User: A phenylalanine in one of the target's loops stands out at this site. The target is a ubiquitin-like domain-containing protein from unclassified Candidatus Arthromitus, possibly just one domain, and the binder is a nanobody.

Target: MVYIQVCIPEKNRIYDFKISTQLNIATLKSLILEAVYNVKYDNEFIRENYLFLSFNDNKKLEDDLTIDDYAIHNGEKFLLI

Starting nanobody: DVQLVESGGGLVNPGGSLRLSCAASGRTSSRMYYGWFRQAPGKEREFVVAIDGDGDTYDAVSLEGRFTISRDNAKNTVYLQINSLRPEDTAVYYCASWEVSRGPGGRLGLNGTYWGQGTLVTVSS

Backbone model:
């Protein structure tokens, strides 16, 4: 489990999440969208329409990779656009 | 506060091109992101493209690279170039800006997301 901060500019807010390191980025985006927007989209729609960026270097995280694949630590920060 | 004003919308033929402008004023910053969003009738607003303070760009995959954002810092203006226009691109296009900062204790801050009034793009069918 890791704690992350996710800025969602469209919502004008920053959110905190506690997440399993075994989640892939697609599943993570889906859980965030369900929690914040109250919607459940399929993974293809999410892949095509929502970007998940590391705040430190603005690098796009790939949907098929996991939190462990990116070695994400507690307190790491992201943008969901 | 930041004020954003879009312009350049209009009626275009399929396959055509259009350039939208977004003039920014007020308390702007070189670290700000600028982005374009759009909302078609009866649909949720969706992300199109963004540009960060370093000039790096980010686009929605569904748009197949047909949308290009750029900025002119001397004019405090952001542009959206739309190519190969299709009827499904018909929407109100909104310019947005936001700045993310680091606060005490390593916590992120958001200085607010600002929106323009929108400019209508209609692609004839």
């Amino acid at each position: 489990m890791v704690y992350i901060q996710v800025c969602i500019p469209e919502k004008n807010r920053i959110y905190d999440f506690k997440i399993s390191t075994q989640l892939n980025i697609a599943t993570l985006k889906s859980l965030i969208l369900e929690a914040v927007y109250n919607v459940k989209y399929d993974n293809e729609f999410i892949r095509e329409n929502y970007l998940f960026l590391s705040f430190n270097d603005n690098k796009k995280l790939e949907d098929d990779l996991t939190i462990d694949d990116y070695a994400i630590h507690n307190g790491e920060k992201f943008l969901l656009i | 506060d930041v004020q954003l004003v879009e312009s350049g919308g209009g009626l275009v033929n399929p396959g055509g091109s259009l350039r939208l402008s977004c003039a920014a004023s007020g308390r702007t910053s070189s670290r700000m992101y600028y982005g374009w969003f759009r909302q078609a009738p009866g649909k949720e607003r969706e992300f199109v493209v963004a540009i960060d303070g370093d000039g790096d760009t980010y686009d929605a995959v569904s748009l197949e690279g047909r949308f290009t954002i750029s900025r002119d810092n001397a004019k405090n203006t952001v542009y959206l170039q739309i190519n190969s226009l299709r009827p499904e691109d018909t929407a109100v296009y909104y310019c947005a800006s936001w700045e993310v900062s680091r606060g005490p204790g390593g916590r992120l801050g958001l200085n607010g997301t600002y929106w323009g009034q929108g400019t209508l793009v209609t692609v004839s069918s």

How do they meet?

Advisor: The structures and binding effects here are all modeled estimates, untested by experiment. With each chain numbered sequentially, that residue is the target's Phe55, and the binder's CDR3 lies against it. CDR1, CDR2 and the framework also make contact. Each mutant is compared with the parent, the best design so far.

User: Is changing valine 100 to threonine in CDR3 a predicted improvement?

Advisor: No, it's a large step backward. Val100 rests against the target's Phe55, while the mutant has no reliable pose. Threonine is similar in shape, so its hydroxyl probably suits this nonpolar spot poorly.

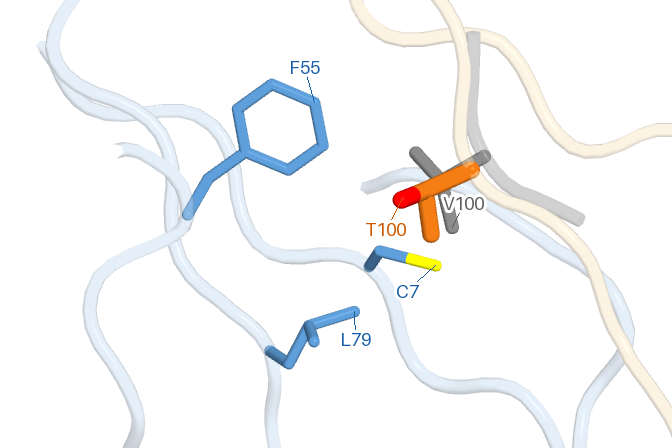
Valine 100 to threonine near Cys7, Phe55 and Leu79, with the old side chain gray, the new one orange and target residues blue. The close-ups each come from a single predicted structure, whose polar contacts are dashed; the text counts only contacts that most of the models share.

User: Would I regret ordering tyrosine 58 to isoleucine in CDR2?

Advisor: Probably; predicted binding gets much worse. Tyr58 lies against the target's Leu53 and Asn58, and with isoleucine no dependable pose emerges. A shorter, branched side chain may be unable to cover the same surface.

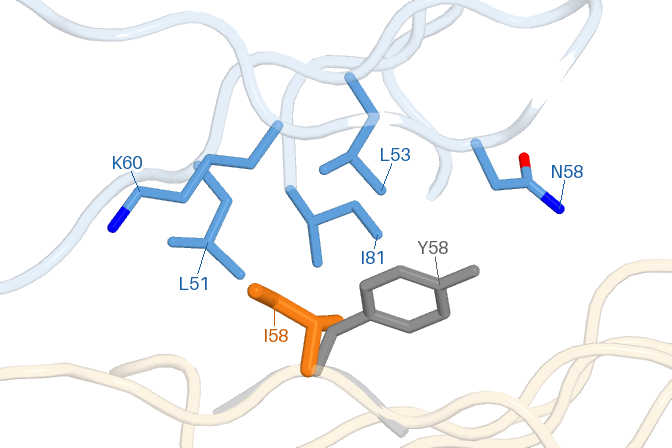
Tyrosine 58 to isoleucine, laid onto the parent's pose near the target's Leu51, Leu53 and Asn58.

User: Is glycine 53 to proline predicted to strengthen or weaken binding?

Advisor: Neither; it stays about the same. This CDR2 position makes no lasting target contact with either residue, and the loop apparently tolerates the stiffer backbone.

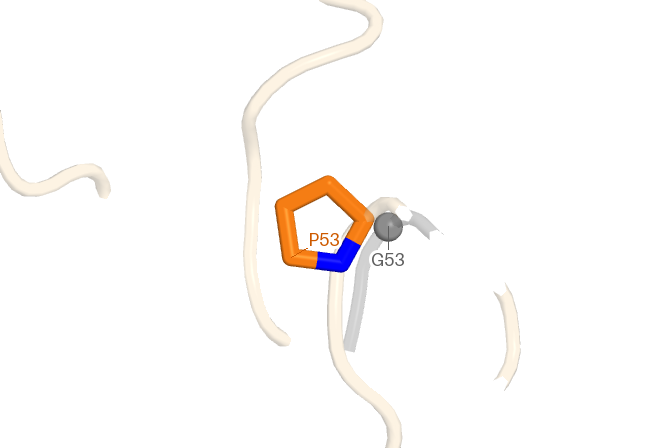
Glycine 53 to proline, with no target residue close enough to draw.

User: Does valine 100 to lysine improve on the parent?

Advisor: No, predicted binding falls sharply. Valine's contact with the target's Phe55 gives way to an uncertain pose. Placing a charge against that nonpolar surface is likely costly.

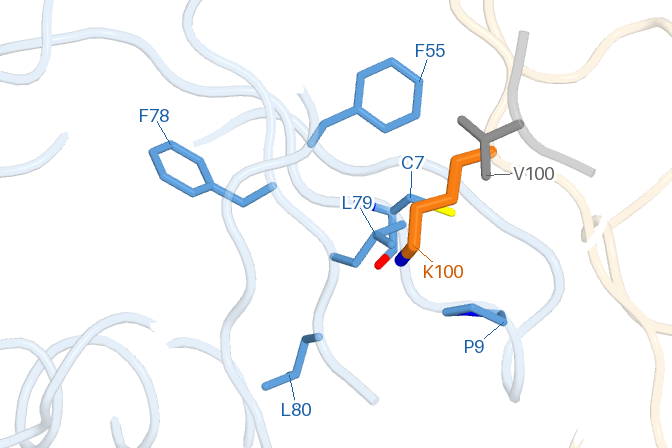
Valine 100 to lysine, laid onto the parent's pose near the target's Cys7, Phe55 and Leu79.

User: Is valine 100 to isoleucine an order I'd regret?

Advisor: No, it improves predicted binding and becomes the parent. Ile100 keeps the contact with the target's Phe55, and its extra carbon plausibly fills the space better. Elsewhere, the binder's Tyr58 gains the target's Leu51, while the binder's Leu108 loses the target's Ile14.

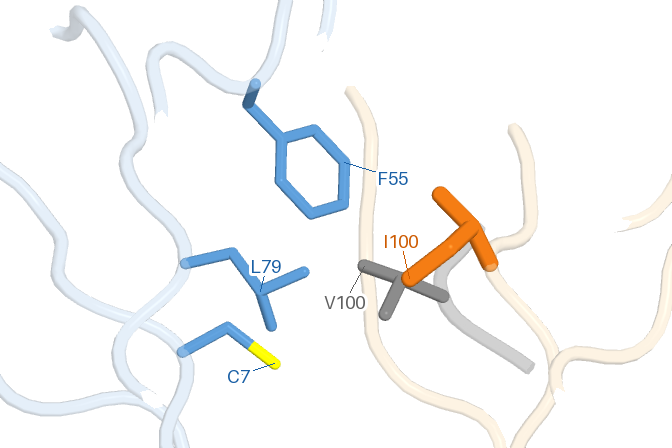
Valine 100 to isoleucine beside the target's Cys7, Phe55 and Leu79.

User: Which way does aspartate 59 to alanine move binding?

Advisor: Neither way, by prediction. Both side chains at this CDR2 position only graze the target's Leu51, so the charge seems unimportant. The binder's Tyr58 loses its contact with Leu51 without evident cost.

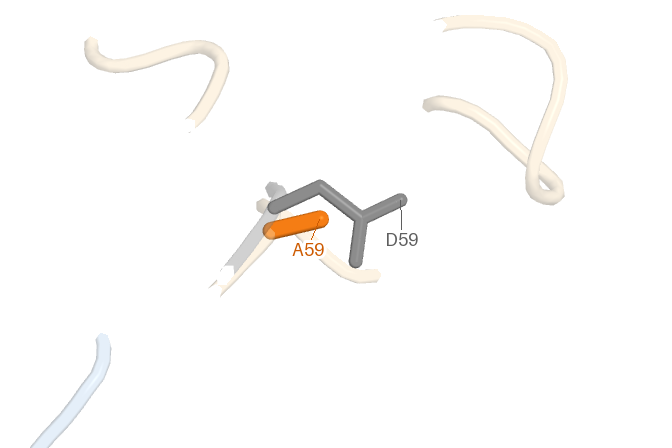
Aspartate 59 to alanine, with no target residue near enough to show.

User: Is tyrosine 33 to tryptophan in CDR1 an improvement?

Advisor: Yes, a predicted improvement, and it is carried forward. Tyr33 hydrogen-bonds to the target's Asn58 and touches Leu79. Trp33 gives up that bond but lies against Asn58, Leu79 and Ile81, suggesting that broader nonpolar coverage is worth more here.

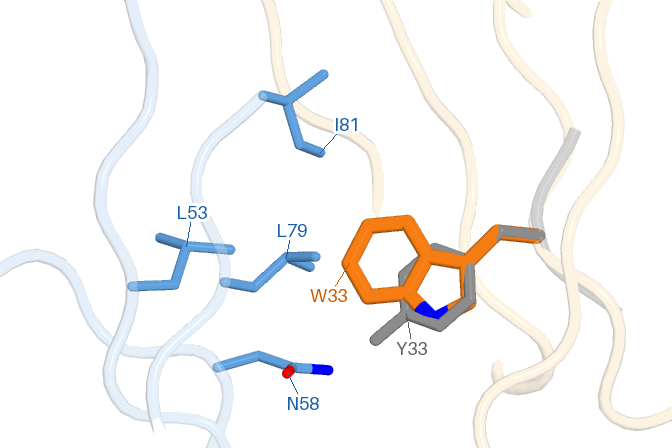
Tyrosine 33 to tryptophan among the target's Leu53, Asn58, Leu79 and Ile81.

User: Would I regret isoleucine 100 to leucine?

Advisor: Not really; predicted binding is essentially unchanged. In this parent, Ile100 touches the target's Cys7 and Phe55, and leucine does too. The binder's Trp33 gains the target's Leu53 as the binder's Tyr58 loses Leu51. Either branching pattern seems to fit, and isoleucine stays.

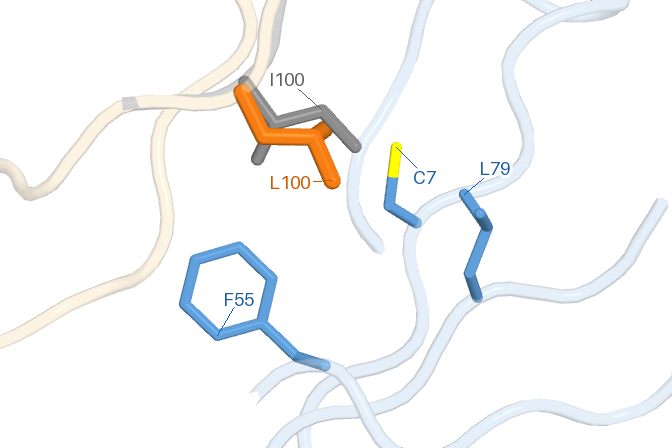
Isoleucine 100 to leucine beside the target's Cys7, Phe55 and Leu79.

User: Does tryptophan 33 to isoleucine strengthen or weaken binding?

Advisor: It is predicted to weaken it greatly. The ring spans the target's Asn58, Leu79 and Ile81, whereas the mutant finds no convincing pose. Being hydrophobic is apparently insufficient without an aromatic ring's breadth.

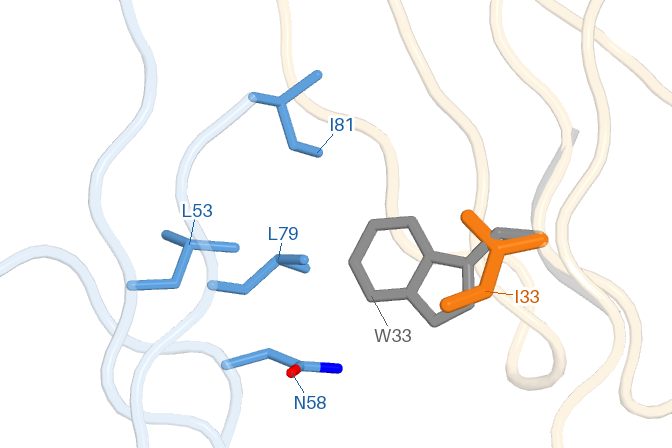
Tryptophan 33 to isoleucine, laid onto the parent's pose near the target's Asn58, Leu79 and Ile81.

User: Is isoleucine 100 to aspartate a step up?

Advisor: No, a large step backward in the predictions. Isoleucine sits against the target's Cys7 and Phe55, and aspartate leaves the pose unresolved. Together with threonine and lysine, this suggests the spot rejects polar groups, whatever their charge.

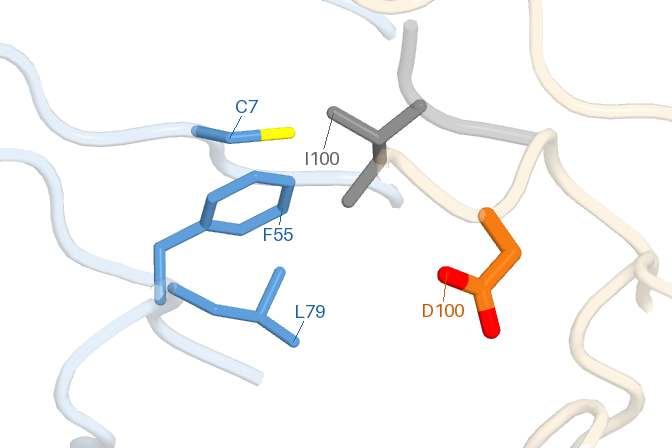
Isoleucine 100 to aspartate, laid onto the parent's pose near the target's Cys7, Phe55 and Leu79.

User: Would I be sorry to order tryptophan 98 to isoleucine?

Advisor: Probably; expected binding is far worse. Trp98 in CDR3 touches the target's Pro9 and Ile81, and the mutant cannot be placed with confidence. Isoleucine is presumably too small to bridge them.

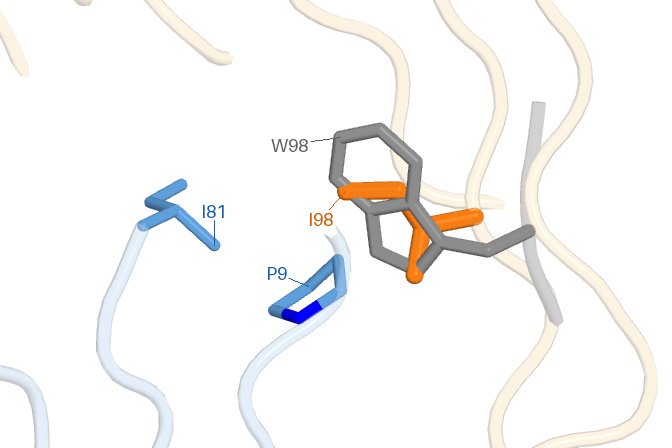
Tryptophan 98 to isoleucine near the target's Pro9 and Ile81.

User: Does tryptophan 33 to serine make binding stronger or weaker?

Advisor: Much weaker, by prediction. Ser33 keeps none of the ring's contacts with the target's Asn58, Leu79 and Ile81, and the binder's Tyr58 loses the target's Leu51. A new hydrogen bond from the binder's Asp56 to the target's Asn58 evidently cannot compensate.

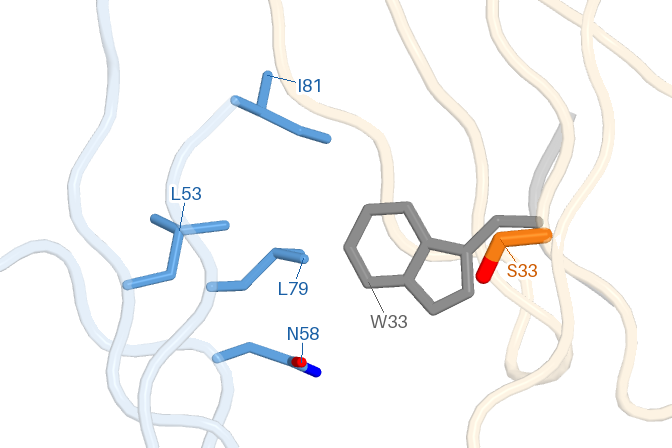
Tryptophan 33 to serine near the target's Leu53, Asn58, Leu79 and Ile81.

User: Does arginine 102 to leucine in CDR3 beat the parent?

Advisor: Yes, it is a predicted improvement and becomes the new parent. Arg102 touches the target's Phe55 and hydrogen-bonds to Asn56, but sits close to the likewise positive Lys77. Leucine trades those contacts for packing against Lys77, probably relieving repulsion.

Nearby, the binder's Gly106 shifts its backbone hydrogen bond from the target's Lys77 to Gln5. The binder's Arg107 gains a hydrogen bond to Gln5, and its Leu108 gains packing there, which may also help.

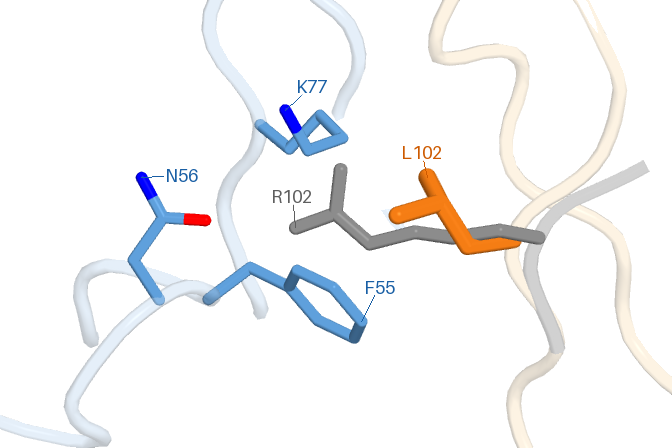
Arginine 102 to leucine beside the target's Phe55, Asn56 and Lys77.

User: Is threonine 113 to serine in CDR3 something I'd regret?

Advisor: Probably; predicted binding drops a long way. Serine keeps the hydrogen bonds to the target's Pro9 backbone and to Asn12, and still lies against Asn12. However, packing against Pro9 disappears, and the binder's Phe37 loses the target's Glu10. Threonine's methyl may seat this region, though these losses only partly explain so large a drop.

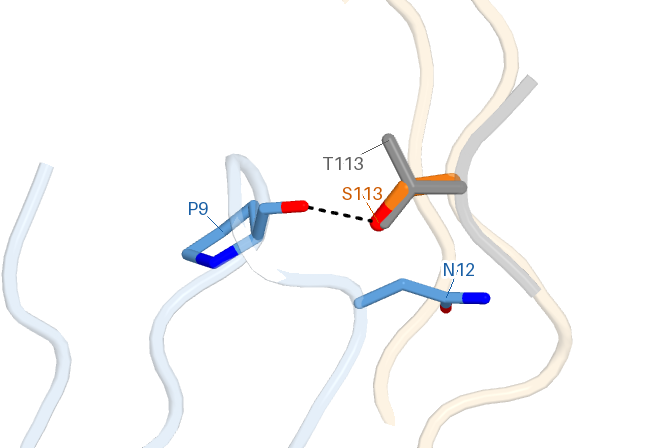
Threonine 113 to serine beside the target's Pro9 and Asn12.

User: Does leucine 108 to methionine in CDR3 strengthen or weaken binding?

Advisor: Neither; predicted binding stays about level. Methionine keeps the backbone hydrogen bond to the target's Gln5 and the packing against Gln5, Ile14, Phe55 and Lys77, and also reaches Cys7. The binder's Leu102 gains the target's Phe55, while the binder's Trp98 loses Ile81. Leucine seems to fill the space adequately already.

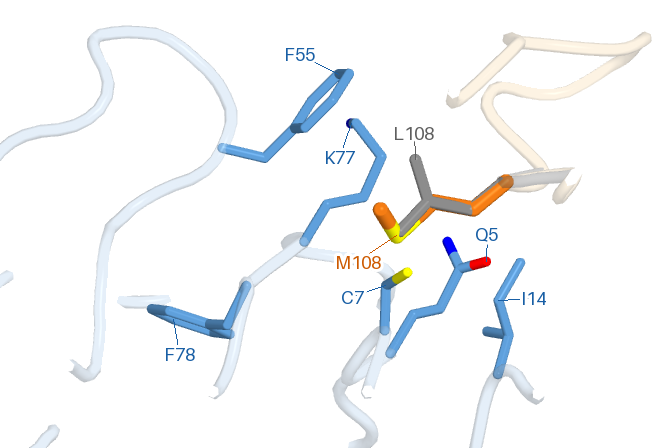
Leucine 108 to methionine among the target's Gln5, Cys7, Ile14, Phe55 and Lys77.

User: Is glycine 106 to leucine in CDR3 an improvement?

Advisor: No, it's predicted to be on par. Both residues hydrogen-bond to the target's Gln5 through their backbone, and the added side chain finds no contact of its own.

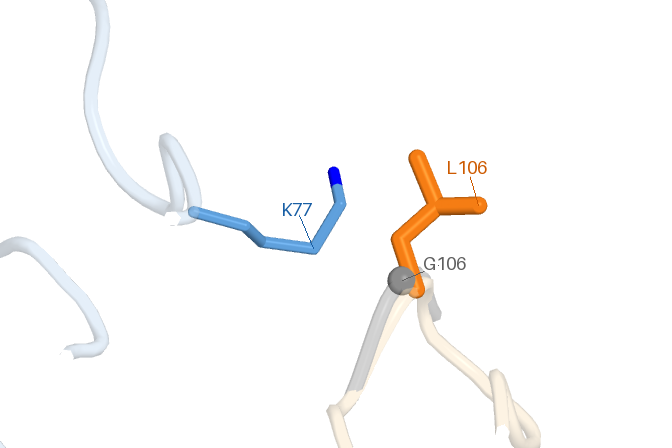
Glycine 106 to leucine near the target's Lys77.

User: Which design comes out best?

Advisor: The one combining valine 100 to isoleucine, tyrosine 33 to tryptophan and arginine 102 to leucine. It has a confidently modeled interface and is predicted to bind far better than the start.

Final nanobody: DVQLVESGGGLVNPGGSLRLSCAASGRTSSRMWYGWFRQAPGKEREFVVAIDGDGDTYDAVSLEGRFTISRDNAKNTVYLQINSLRPEDTAVYYCASWEISLGPGGRLGLNGTYWGQGTLVTVSS

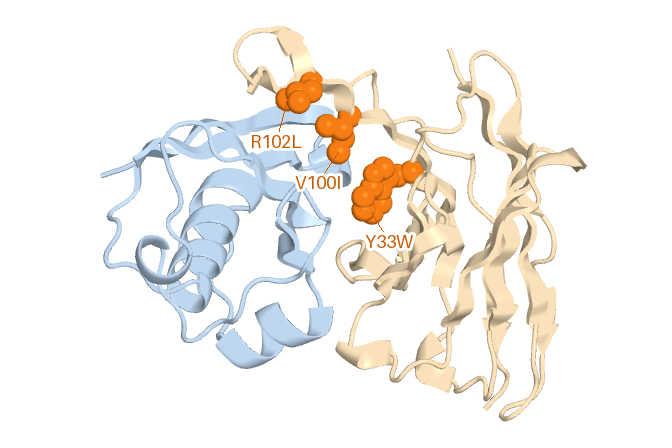
The final complex, with the target pale blue, the binder pale orange and the changed side chains as orange spheres.

User: What does this target want from a binder?

Advisor: The predictions favor nonpolar coverage of the target's Cys7, Phe55, Leu79 and Ile81. On the binder, that means isoleucine or leucine at 100, large aromatics in Trp33, Tyr58 and Trp98, and leucine or methionine at 108. They also favor Leu102 beside the target's Lys77 and Thr113 against its Pro9.

Other modeled contacts go untested by replacement. These include salt bridges from the binder's Arg45 and Arg107 to the target's Glu10 and Asp16, respectively, and packing by the binder's Phe47 and Leu110.

Binder positions 53, 59 and 106 tolerate the replacements tried. The predictions argue against polar or charged residues at 100, shrinking the aromatics, removing the methyl at 113, and placing a positive charge at 102, next to the target's Lys77.